# An antibody Fv against a YlxR domain-containing protein from Desulfacinum

The target is the YlxR domain-containing protein from Desulfacinum, and the binder is an antibody Fv with a heavy and a light chain.

Target sequence: MGRTHHIPHRTCLVCRSRQPKATLLRLALDERGRVVPDPRQVHPGRGAYVCRDCLGGLAFDRRIQRAFRGRATSLSPLLQRWIGDRDETPPDGGFQEDTQP

Starting design: VH: QVQLVQSGAEVKKPGSSVKVSCKASGGSFSLKTTSWVRQAPGQGLEWMGGILAKAGIKNYAQKFQGRVTITADESTSTAYMELSSLRSEDTAVYYCARMEYSVSPETGLFSAFLDIWGQGTTVTVSS VL: QSALTQPASVSASPGQSITISCTGTSSNIGRYDSVSWYQQHPGKAPKLLIFDVSKRPSGVSHRFSGSKSGNTASLTISGLQAEDEADYYCSSLVRVDRLVFGTGTKVTVL

Predicted starting complex, target first:
């Protein structure tokens, strides 16, 4: 099929690959600035996109802040539930990281 | 058609390491997660970890953390699993498999499964 | 991460139906719609049998069906045939990028 020019594409905020929009998970902000999953791609406002495979690499960090122009306040409880609990941290390595106040 | 072809059987001594390869053909290797699963003789399947080559994302089961290293080479579409400090209990068949994901647009519920499996690599650890 | 619990073995005669249970927790089977089932004949790699709780890949017989309720999933094999004699494993996400398998069930066709 030679009609790929009509299929919208977006960039995954984690791996930076450009893929058809329909294959990506859209993220949006709720009215409190929490990042919510938008699997139907219908939430109003600015969106960010992530591969389903990349969801495990998603964190509330600089990539999210840039994608939402600093308006994001946290990951929503639903998105955190999808990701699941992180049950592993490096031994003492986290205490040696510079955590600025 | 995506196929996963693994390296051949290995016999190793305790304390050494083994590195098993898994070459993907006919697919989007870099954009898909490759998982590693092992099975000791007469035992069940045990998930070890996985890698998403494009993003460099790795995840290891807690049991293997510190002994397993999973890597990928995008240029050859090949994933690797290295297990160090081998013990007799590590005697097993080691499989690679491609992980697929889905999410329901209606409910948002998330799913993953292993749709394509390599043929397996037998690793025997004996003195 | 505890394995999902399956019965060790199930036996039935040809033509009968069997059901294999797979019990997890609210952190895996209860959190996701991610139950998958794998069939493994002796000496062979596992083969995907059921995904997304109840969906069959192309080429898998309609005799295989899956369901879940709460933290327990089930695989049903109807019209049992000799070639169904194999080991069966369930699996679920326990985190978005982490899987757990069941303990496995040996099916014997009498």
């Amino acid at each position: 099929m030679g009609r790929t020019h009509h299929i919208p594409h977006r960039t995954c905020l984690v791996c930076r690959s450009r893929q058809p929009k329909a294959t990506l998970l859209r993220l949006a902000l709720d009215e409190r600035g929490r990042v919510v999953p938008d699997p139907r791609q219908v939430h109003p406002g600015r969106g960010a996109y992530v591969c389903r495979d990349c969801l495990g690499g998603l964190a509330f960090d600089r990539r999210i802040q840039r994608a939402f122009r600093g308006r994001a306040t946290s990951l929503s409880p639903l998105l955190q539930r999808w990701i699941g609990d992180r049950d592993e941290t490096p031994p003492d390595g986290g205490f040696q990281e510079d955590t600025q106040p | 058609q995506v196929q996963l072809v693994q390296s051949g059987a290995e016999v190793k001594k305790p304390g050494s390491s083994v590195k098993v390869s898994c070459k993907a053909s006919g697919g989007s290797f870099s954009l898909k997660t490759t998982s590693w699963v092992r099975q000791a003789p007469g035992q069940g399947l045990e998930w070890m970890g996985g890698i998403l080559a494009k993003a460099g994302i790795k995840n290891y089961a807690q049991k293997f953390q510190g002994r397993v290293t999973i890597t990928a080479d995008e240029s050859t579409s090949t994933a690797y699993m290295e297990l160090s400090s081998l013990r007799s209990e590590d005697t097993a068949v080691y499989y690679c498999a491609r992980m697929e994901y889905s999410v329901s647009p209606e409910t948002g519920l998330f799913s993953a499964f292993l749709d394509i499996w390599g043929q397996g690599t037998t690793v025997t650890v004996s003195s | 991460q505890s394995a999902l619990t399956q019965p060790a073995s199930v036996s039935a005669s040809p033509g009968q139906s069997i059901t294999i249970s797979c019990t997890g927790t609210s952190s895996n089977i209860g959190r996701y719609d991610s139950v998958s089932w794998y069939q493994q004949h002796p000496g062979k790699a596992p083969k995907l049998l059921i995904f997304d709780v109840s969906k069959r890949p192309s080429g898998v017989s309609h005799r295989f069906s899956g369901s879940k309720s709460g933290n327990t999933a089930s695989l049903t094999i109807s019209g049992l045939q000799a070639e169904d004699e194999a080991d069966y494993y369930c699996s679920s996400l326990v985190r978005v990028d982490r899987l757990v398998f069941g303990t496995g069930t040996k099916v014997t066709v009498l």

The structures and the binding effects described here were all calculated; none was measured.

## Light CDR-L3, heavy CDR-H1 and light CDR-L1

Round 1 makes the substitution light V96→M in CDR-L3, with residues numbered sequentially along each chain. It is predicted to destabilize the complex, so the starting design remains the reference. V96 packs on target L55 and I83 and pairs backbone to backbone with I83. M96 touches more of the target, adding G56 and W82, but that backbone pairing disappears, as does a salt bridge between light R98 and target D87. The longer side chain may gain its extra surface at the expense of this local fit.

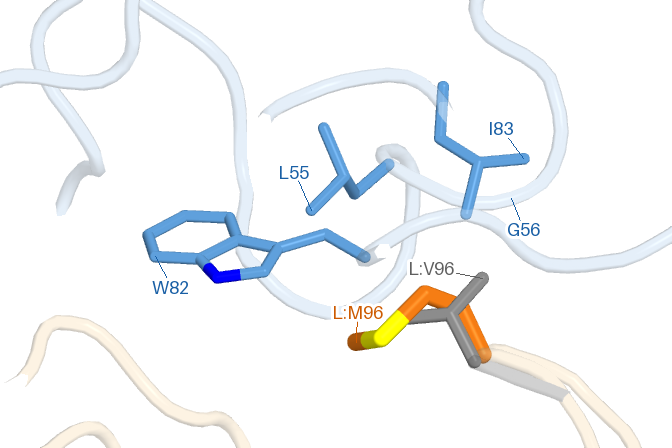
Light V96→M, with the old side chain in gray, the new one in orange and target residues L55, G56, W82 and I83 in blue. Each close-up shows one of several predicted models, with close polar atoms joined by dashes; the discussion ignores those that don't recur across predictions.

Round 2 turns to CDR-H1 with heavy T33→K. The substitution is predicted to destabilize the complex strongly, and the reference stands. T33 hydrogen-bonds to target D53 through both its backbone and its side chain. With K33 the model no longer places the binder reliably, so there are no new contacts to interpret. Opposite charges on lysine and D53 might have looked promising, but the contacts cannot say why the change fails.

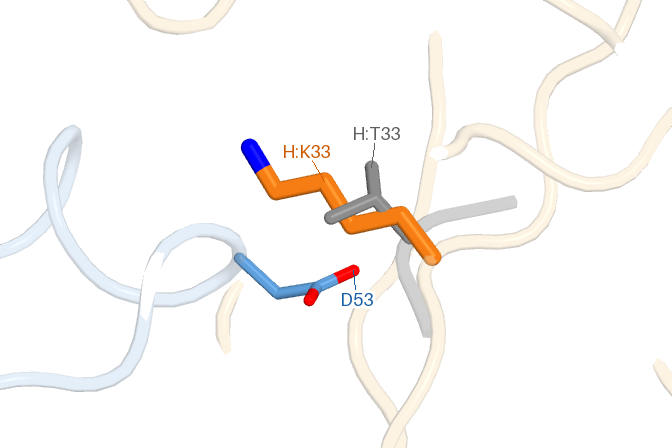
Heavy T33→K beside target residue D53.

Round 3 reverses a charge in CDR-L1: light R31→D. The modelled interface is essentially unchanged in quality, and the reference is kept. R31 packs on target R81 despite their like charges, whereas D31 makes no lasting contact. The pose shifts: light V96 now packs on W82 and bonds to it backbone to backbone, while heavy G108 and light Y32 lose their hydrogen bonds to W82. Removing the like-charge pair may help a little, but these gains and losses seem to offset each other.

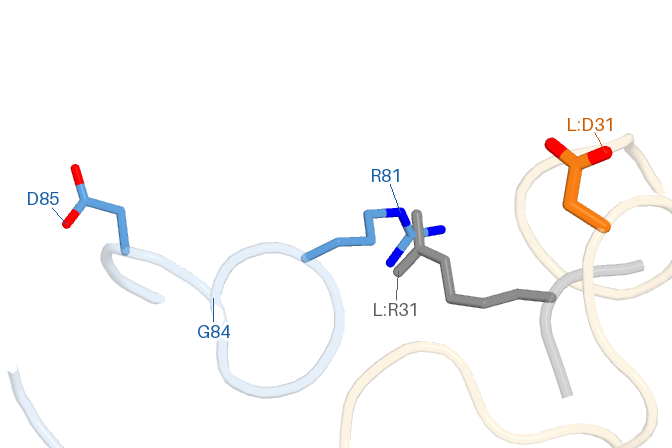
Light R31→D near target residues R81, G84 and D85.

## Heavy CDR-H2

Round 4 substitutes heavy I57→Y. The modelled interface deteriorates, and the reference does not change. I57 packs on target C54. Y57 keeps that contact, also packs on G57 and hydrogen-bonds to G57's backbone through its side chain. Elsewhere, heavy K54 no longer packs on C15. The direct contacts look richer, so they do not explain the loss; the bulk of tyrosine may disturb the neighboring loop.

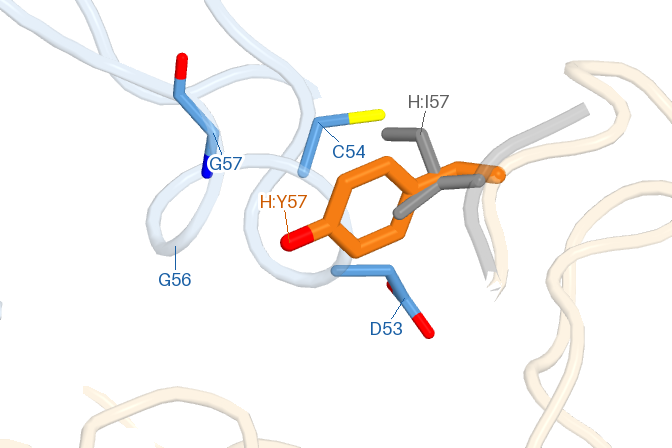
Heavy I57→Y near target residues D53, C54, G56 and G57, with the old binder laid onto the new pose.

In round 5, heavy K54→W replaces a long, charged side chain with a large aromatic one. This too is predicted to destabilize the complex, leaving the reference in place. K54 packs on target C15. W54 instead packs on L24, L25, C51, R52 and L55, with a side-chain hydrogen bond to the backbone of T23 and a backbone hydrogen bond to R52. The binder sits in a different pose, however, so this is a different interface rather than an enlarged version of the old one. Tryptophan's large nonpolar surface may favor that alternative.

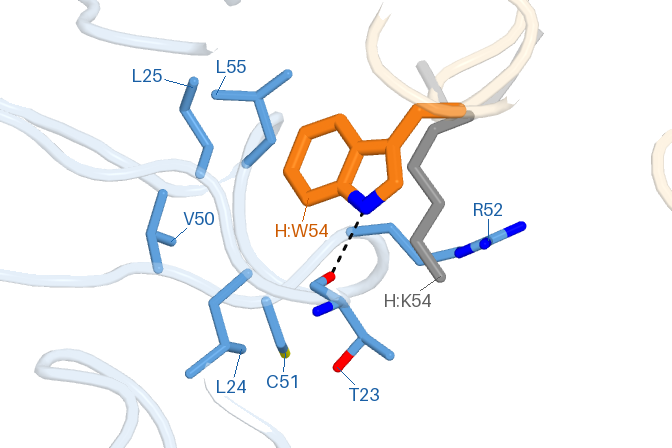
Heavy K54→W near target residues T23, L24, L25, V50, C51, R52 and L55, with the old binder laid onto the new pose.

Round 6 makes heavy L52→N. It is predicted to stabilize the complex, and N52 is carried forward in a new reference. L52 packs on target D53 and C54; N52 gives up that packing for a side-chain hydrogen bond to the backbone of D53. A polar side chain probably suits the surroundings of this charged residue better than leucine does. The gain comes despite losses elsewhere: in the shifted pose, heavy F110 leaves R52, light V96 loses its backbone pairing with I83, and the light R98 salt bridge to D87 breaks.

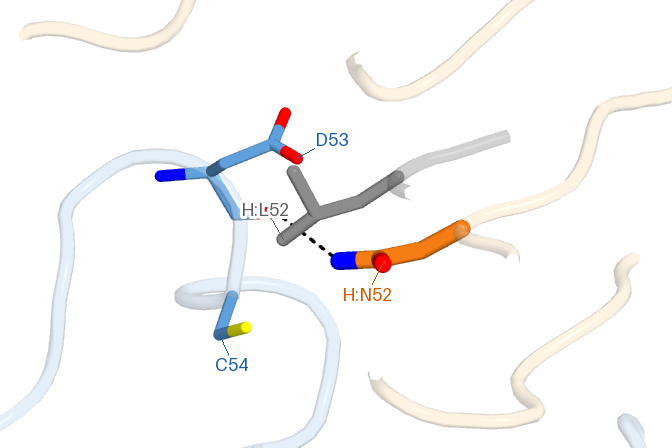
Heavy L52→N beside target residues D53 and C54.

## Heavy CDR-H3

Round 7 gives a bare position a side chain: heavy G108→M. The modelled interface improves, and M108 joins N52 in the reference. G108 offers only a backbone hydrogen bond to target W82. M108 retains it and packs on P37, P39 and L78, a largely nonpolar patch where a flexible, nonpolar side chain is a natural match. The pose shifts again, with heavy V103 now packing on W82 and light V96 regaining its backbone pairing with I83.

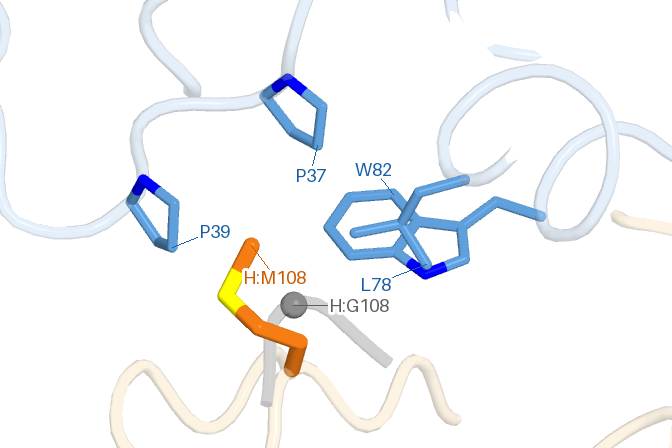
Heavy G108→M near target residues P37, P39, L78 and W82.

Round 8 changes two neighbors together, heavy L109→Q + heavy F110→I. The pair is predicted to stabilize the complex, and both substitutions enter the reference. L109 has no lasting target contact, and Q109 merely grazes W82. F110 packs on L55 and W82, while I110 keeps only W82. Light R95 also begins to pack on target D85. The smaller isoleucine may fit more easily against W82, but because the two changes arrive together, neither can be given the credit.

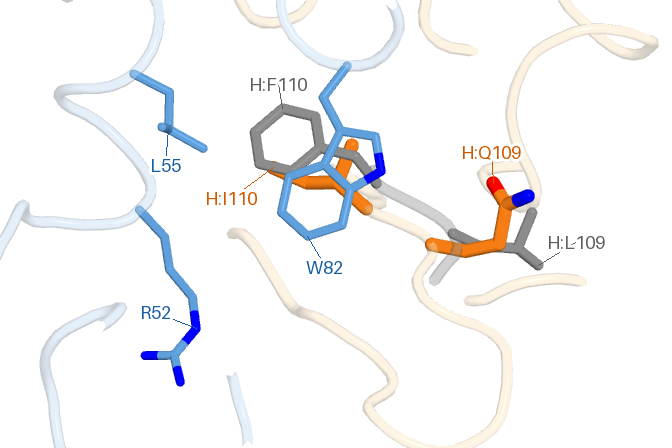
Heavy F110→I and heavy L109→Q near target residues R52, L55 and W82.

## Light CDR-L1 and heavy CDR-H2

Round 9 tests light Y32→R. It is predicted to destabilize the complex, and the reference holds. Y32 packs on target W82 and its side chain hydrogen-bonds to the backbones of R81 and W82. R32 keeps only the bond to R81's backbone. Nearby, light R95 loses its packing on D85 and R86 and its hydrogen bond to D85's backbone. Arginine probably cannot replace the aromatic surface that tyrosine presents to W82.

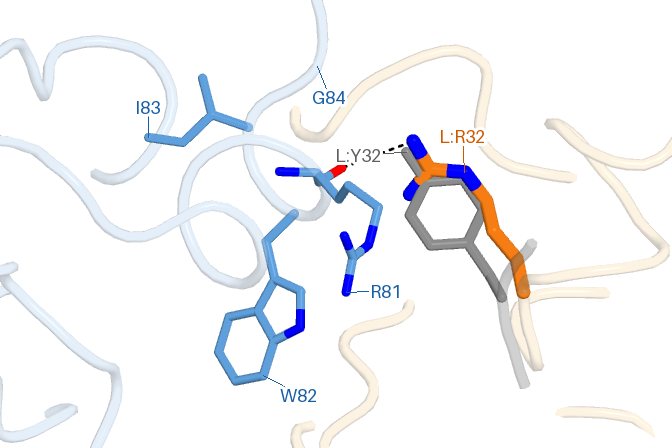
Light Y32→R near target residues R81, W82, I83 and G84.

Round 10 returns to an earlier position with heavy N52→H. The prediction shows no meaningful change, and N52 stays. Its hydrogen bond to D53's backbone is replaced by packing of H52 on C15, D53 and C54. Both side chains are polar, which may be why the position accepts either.

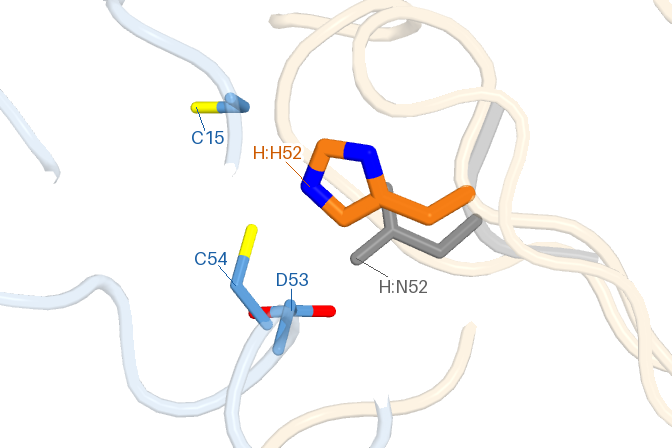
Heavy N52→H near target residues C15, D53 and C54.

## Heavy CDR-H3 and light CDR-L1

Round 11 puts a charge at another revisited position: heavy M108→D. The modelled interface deteriorates, so M108 stays. D108 preserves the backbone hydrogen bond to W82 and some packing on L78, but loses P37 and P39. A short, negatively charged side chain is likely a poor partner for these prolines.

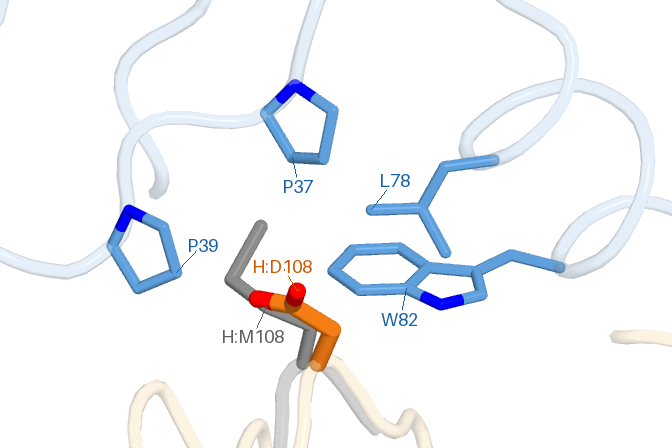
Heavy M108→D near target residues P37, P39, L78 and W82.

Round 12 makes light R31→E, a longer acidic alternative to the aspartate tried before. It is predicted to destabilize the complex, and R31 remains. E31 does form a salt bridge with target R81, where R31 only packs. Yet the pose shifts, and heavy M108 and light Y32 both lose hydrogen bonds to W82, while light R95 leaves D85. The new charge pair apparently does not repay those losses.

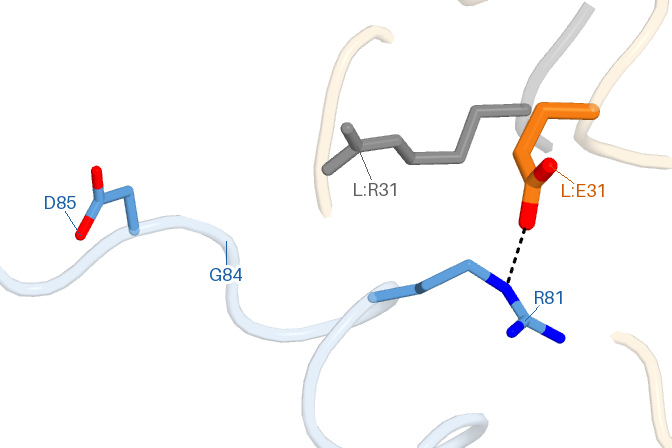
Light R31→E near target residues R81, G84 and D85.

## Light CDR-L3 and the paired tyrosines

Round 13 shortens a side chain in CDR-L3: light R95→N. The complex is predicted to be strongly destabilized, and R95 is retained. R95 packs on D85 and R86 and hydrogen-bonds to D85's backbone. N95 keeps that bond but packs on G84 instead. In the shifted pose, heavy E106 also loses its salt bridge with target R40. Asparagine may be too short, and lacks the positive charge that suits D85.

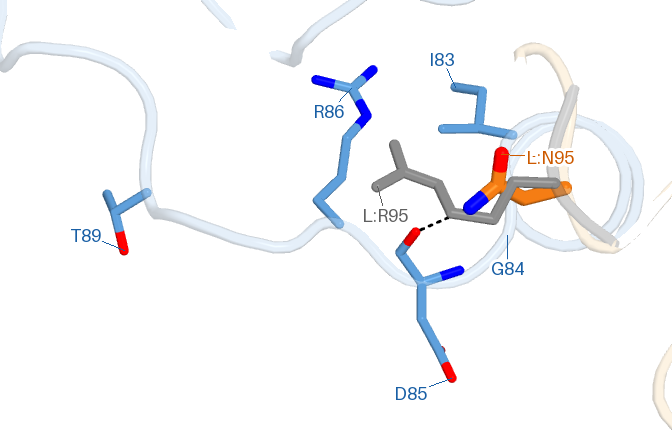
Light R95→N near target residues I83, G84, D85, R86 and T89.

Round 14 combines heavy Y101→W + light Y32→F. Together they are predicted to destabilize the complex strongly, and neither is adopted. W101 still packs on R52 and D53 and adds a hydrogen bond to D53. F32, by contrast, only grazes R81 and W82 and loses both hydrogen bonds to their backbones, as expected of a side chain without a hydroxyl. Light V96 also loses its backbone pairing with I83. The contacts point toward F32, but the pair cannot be separated.

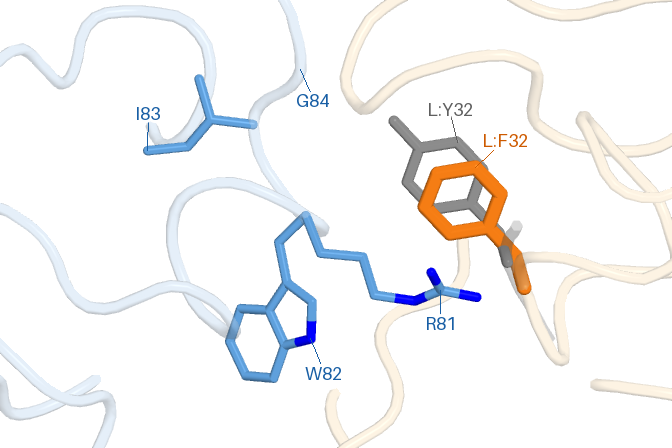
Light Y32→F, one of the two substitutions in this round, near target residues R81, W82, I83 and G84.

## Heavy CDR-H3 and the edge of CDR-H2

Round 15 strips a side chain back with heavy Y101→A. A strong destabilization is predicted, and Y101 stays. Y101 packs on target R52 and D53, which A101 scarcely reaches, being so much smaller. Heavy K32 gains a salt bridge with D53, but heavy T33 loses its hydrogen bond to the same residue, and heavy M108 loses its backbone bond to W82.

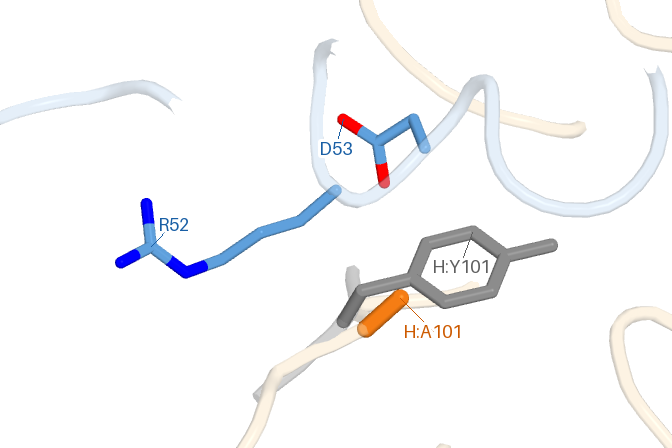
Heavy Y101→A beside target residues R52 and D53.

Round 16 makes a subtler cut, heavy V103→A. This is also predicted to destabilize the complex strongly, so the reference keeps V103. Valine packs on P39, R52 and W82; alanine retains only W82. The smaller side chain probably leaves part of this surface unfilled, and new packing of heavy I110 on L55 does not compensate.

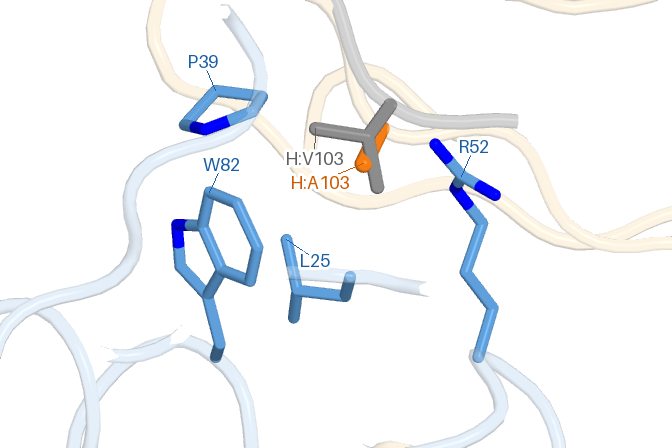
Heavy V103→A near target residues L25, P39, R52 and W82.

Round 17 moves to the edge of CDR-H2 with heavy K58→V. The predicted binding is about the same, and K58 is kept. K58 only brushes target F95, and V58 has no lasting contact, so there is little here to lose. Light R95 stops packing on D85, apparently without much cost.

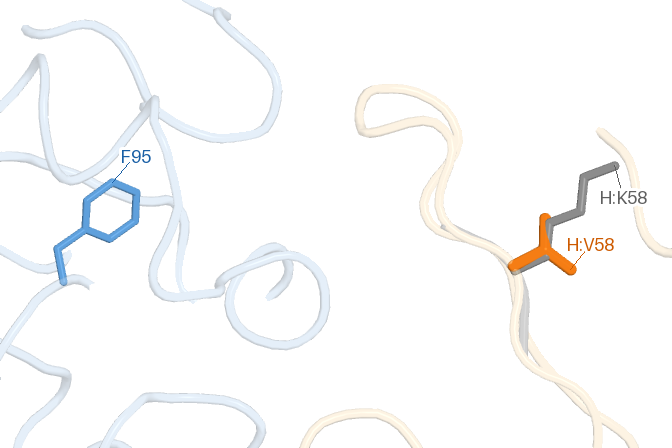
Heavy K58→V beside target residue F95.

The best design is therefore the reference from round 8, carrying heavy L52→N, G108→M, L109→Q and F110→I. It is predicted to be far more stable in complex than the starting design.

Final design: VH: QVQLVQSGAEVKKPGSSVKVSCKASGGSFSLKTTSWVRQAPGQGLEWMGGINAKAGIKNYAQKFQGRVTITADESTSTAYMELSSLRSEDTAVYYCARMEYSVSPETMQISAFLDIWGQGTTVTVSS VL: QSALTQPASVSASPGQSITISCTGTSSNIGRYDSVSWYQQHPGKAPKLLIFDVSKRPSGVSHRFSGSKSGNTASLTISGLQAEDEADYYCSSLVRVDRLVFGTGTKVTVL

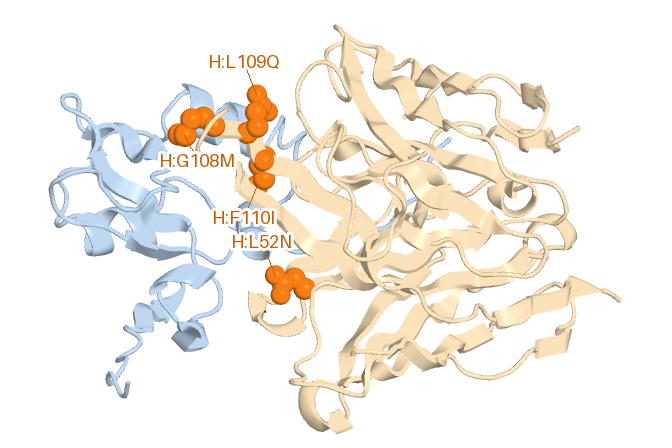
The whole final complex, with the target in pale blue, the binder in pale orange and the side chains that differ from the start as orange spheres.

## What this target wants from a binder

The predictions favor a heavy chain that fits both the polar surface around D53 and the nonpolar patch formed by P37, P39, L78 and W82. Near D53, heavy 52 does best with a polar side chain, asparagine or histidine, and heavy T33 should not become lysine. Heavy 101 needs far more than alanine against R52 and D53; tryptophan was tried only alongside another change, so it remains unresolved. Heavy 103 favors valine's bulk over alanine's. Heavy 108 favors methionine over both glycine and aspartate, while the benefit of Q109 and I110 is established only for the pair.

On the light chain, the predictions favor tyrosine at 32 over arginine, with phenylalanine doubtful but untested alone. They favor arginine over asparagine at 95, and valine over methionine at 96. At light 31, acidic residues bring no gain, even when one forms a salt bridge with R81. In CDR-H2, large aromatic side chains at heavy 54 and 57 are best avoided, whereas heavy 58 appears tolerant. More contacts alone are not a reliable guide: several substitutions add them and still weaken the modelled interface.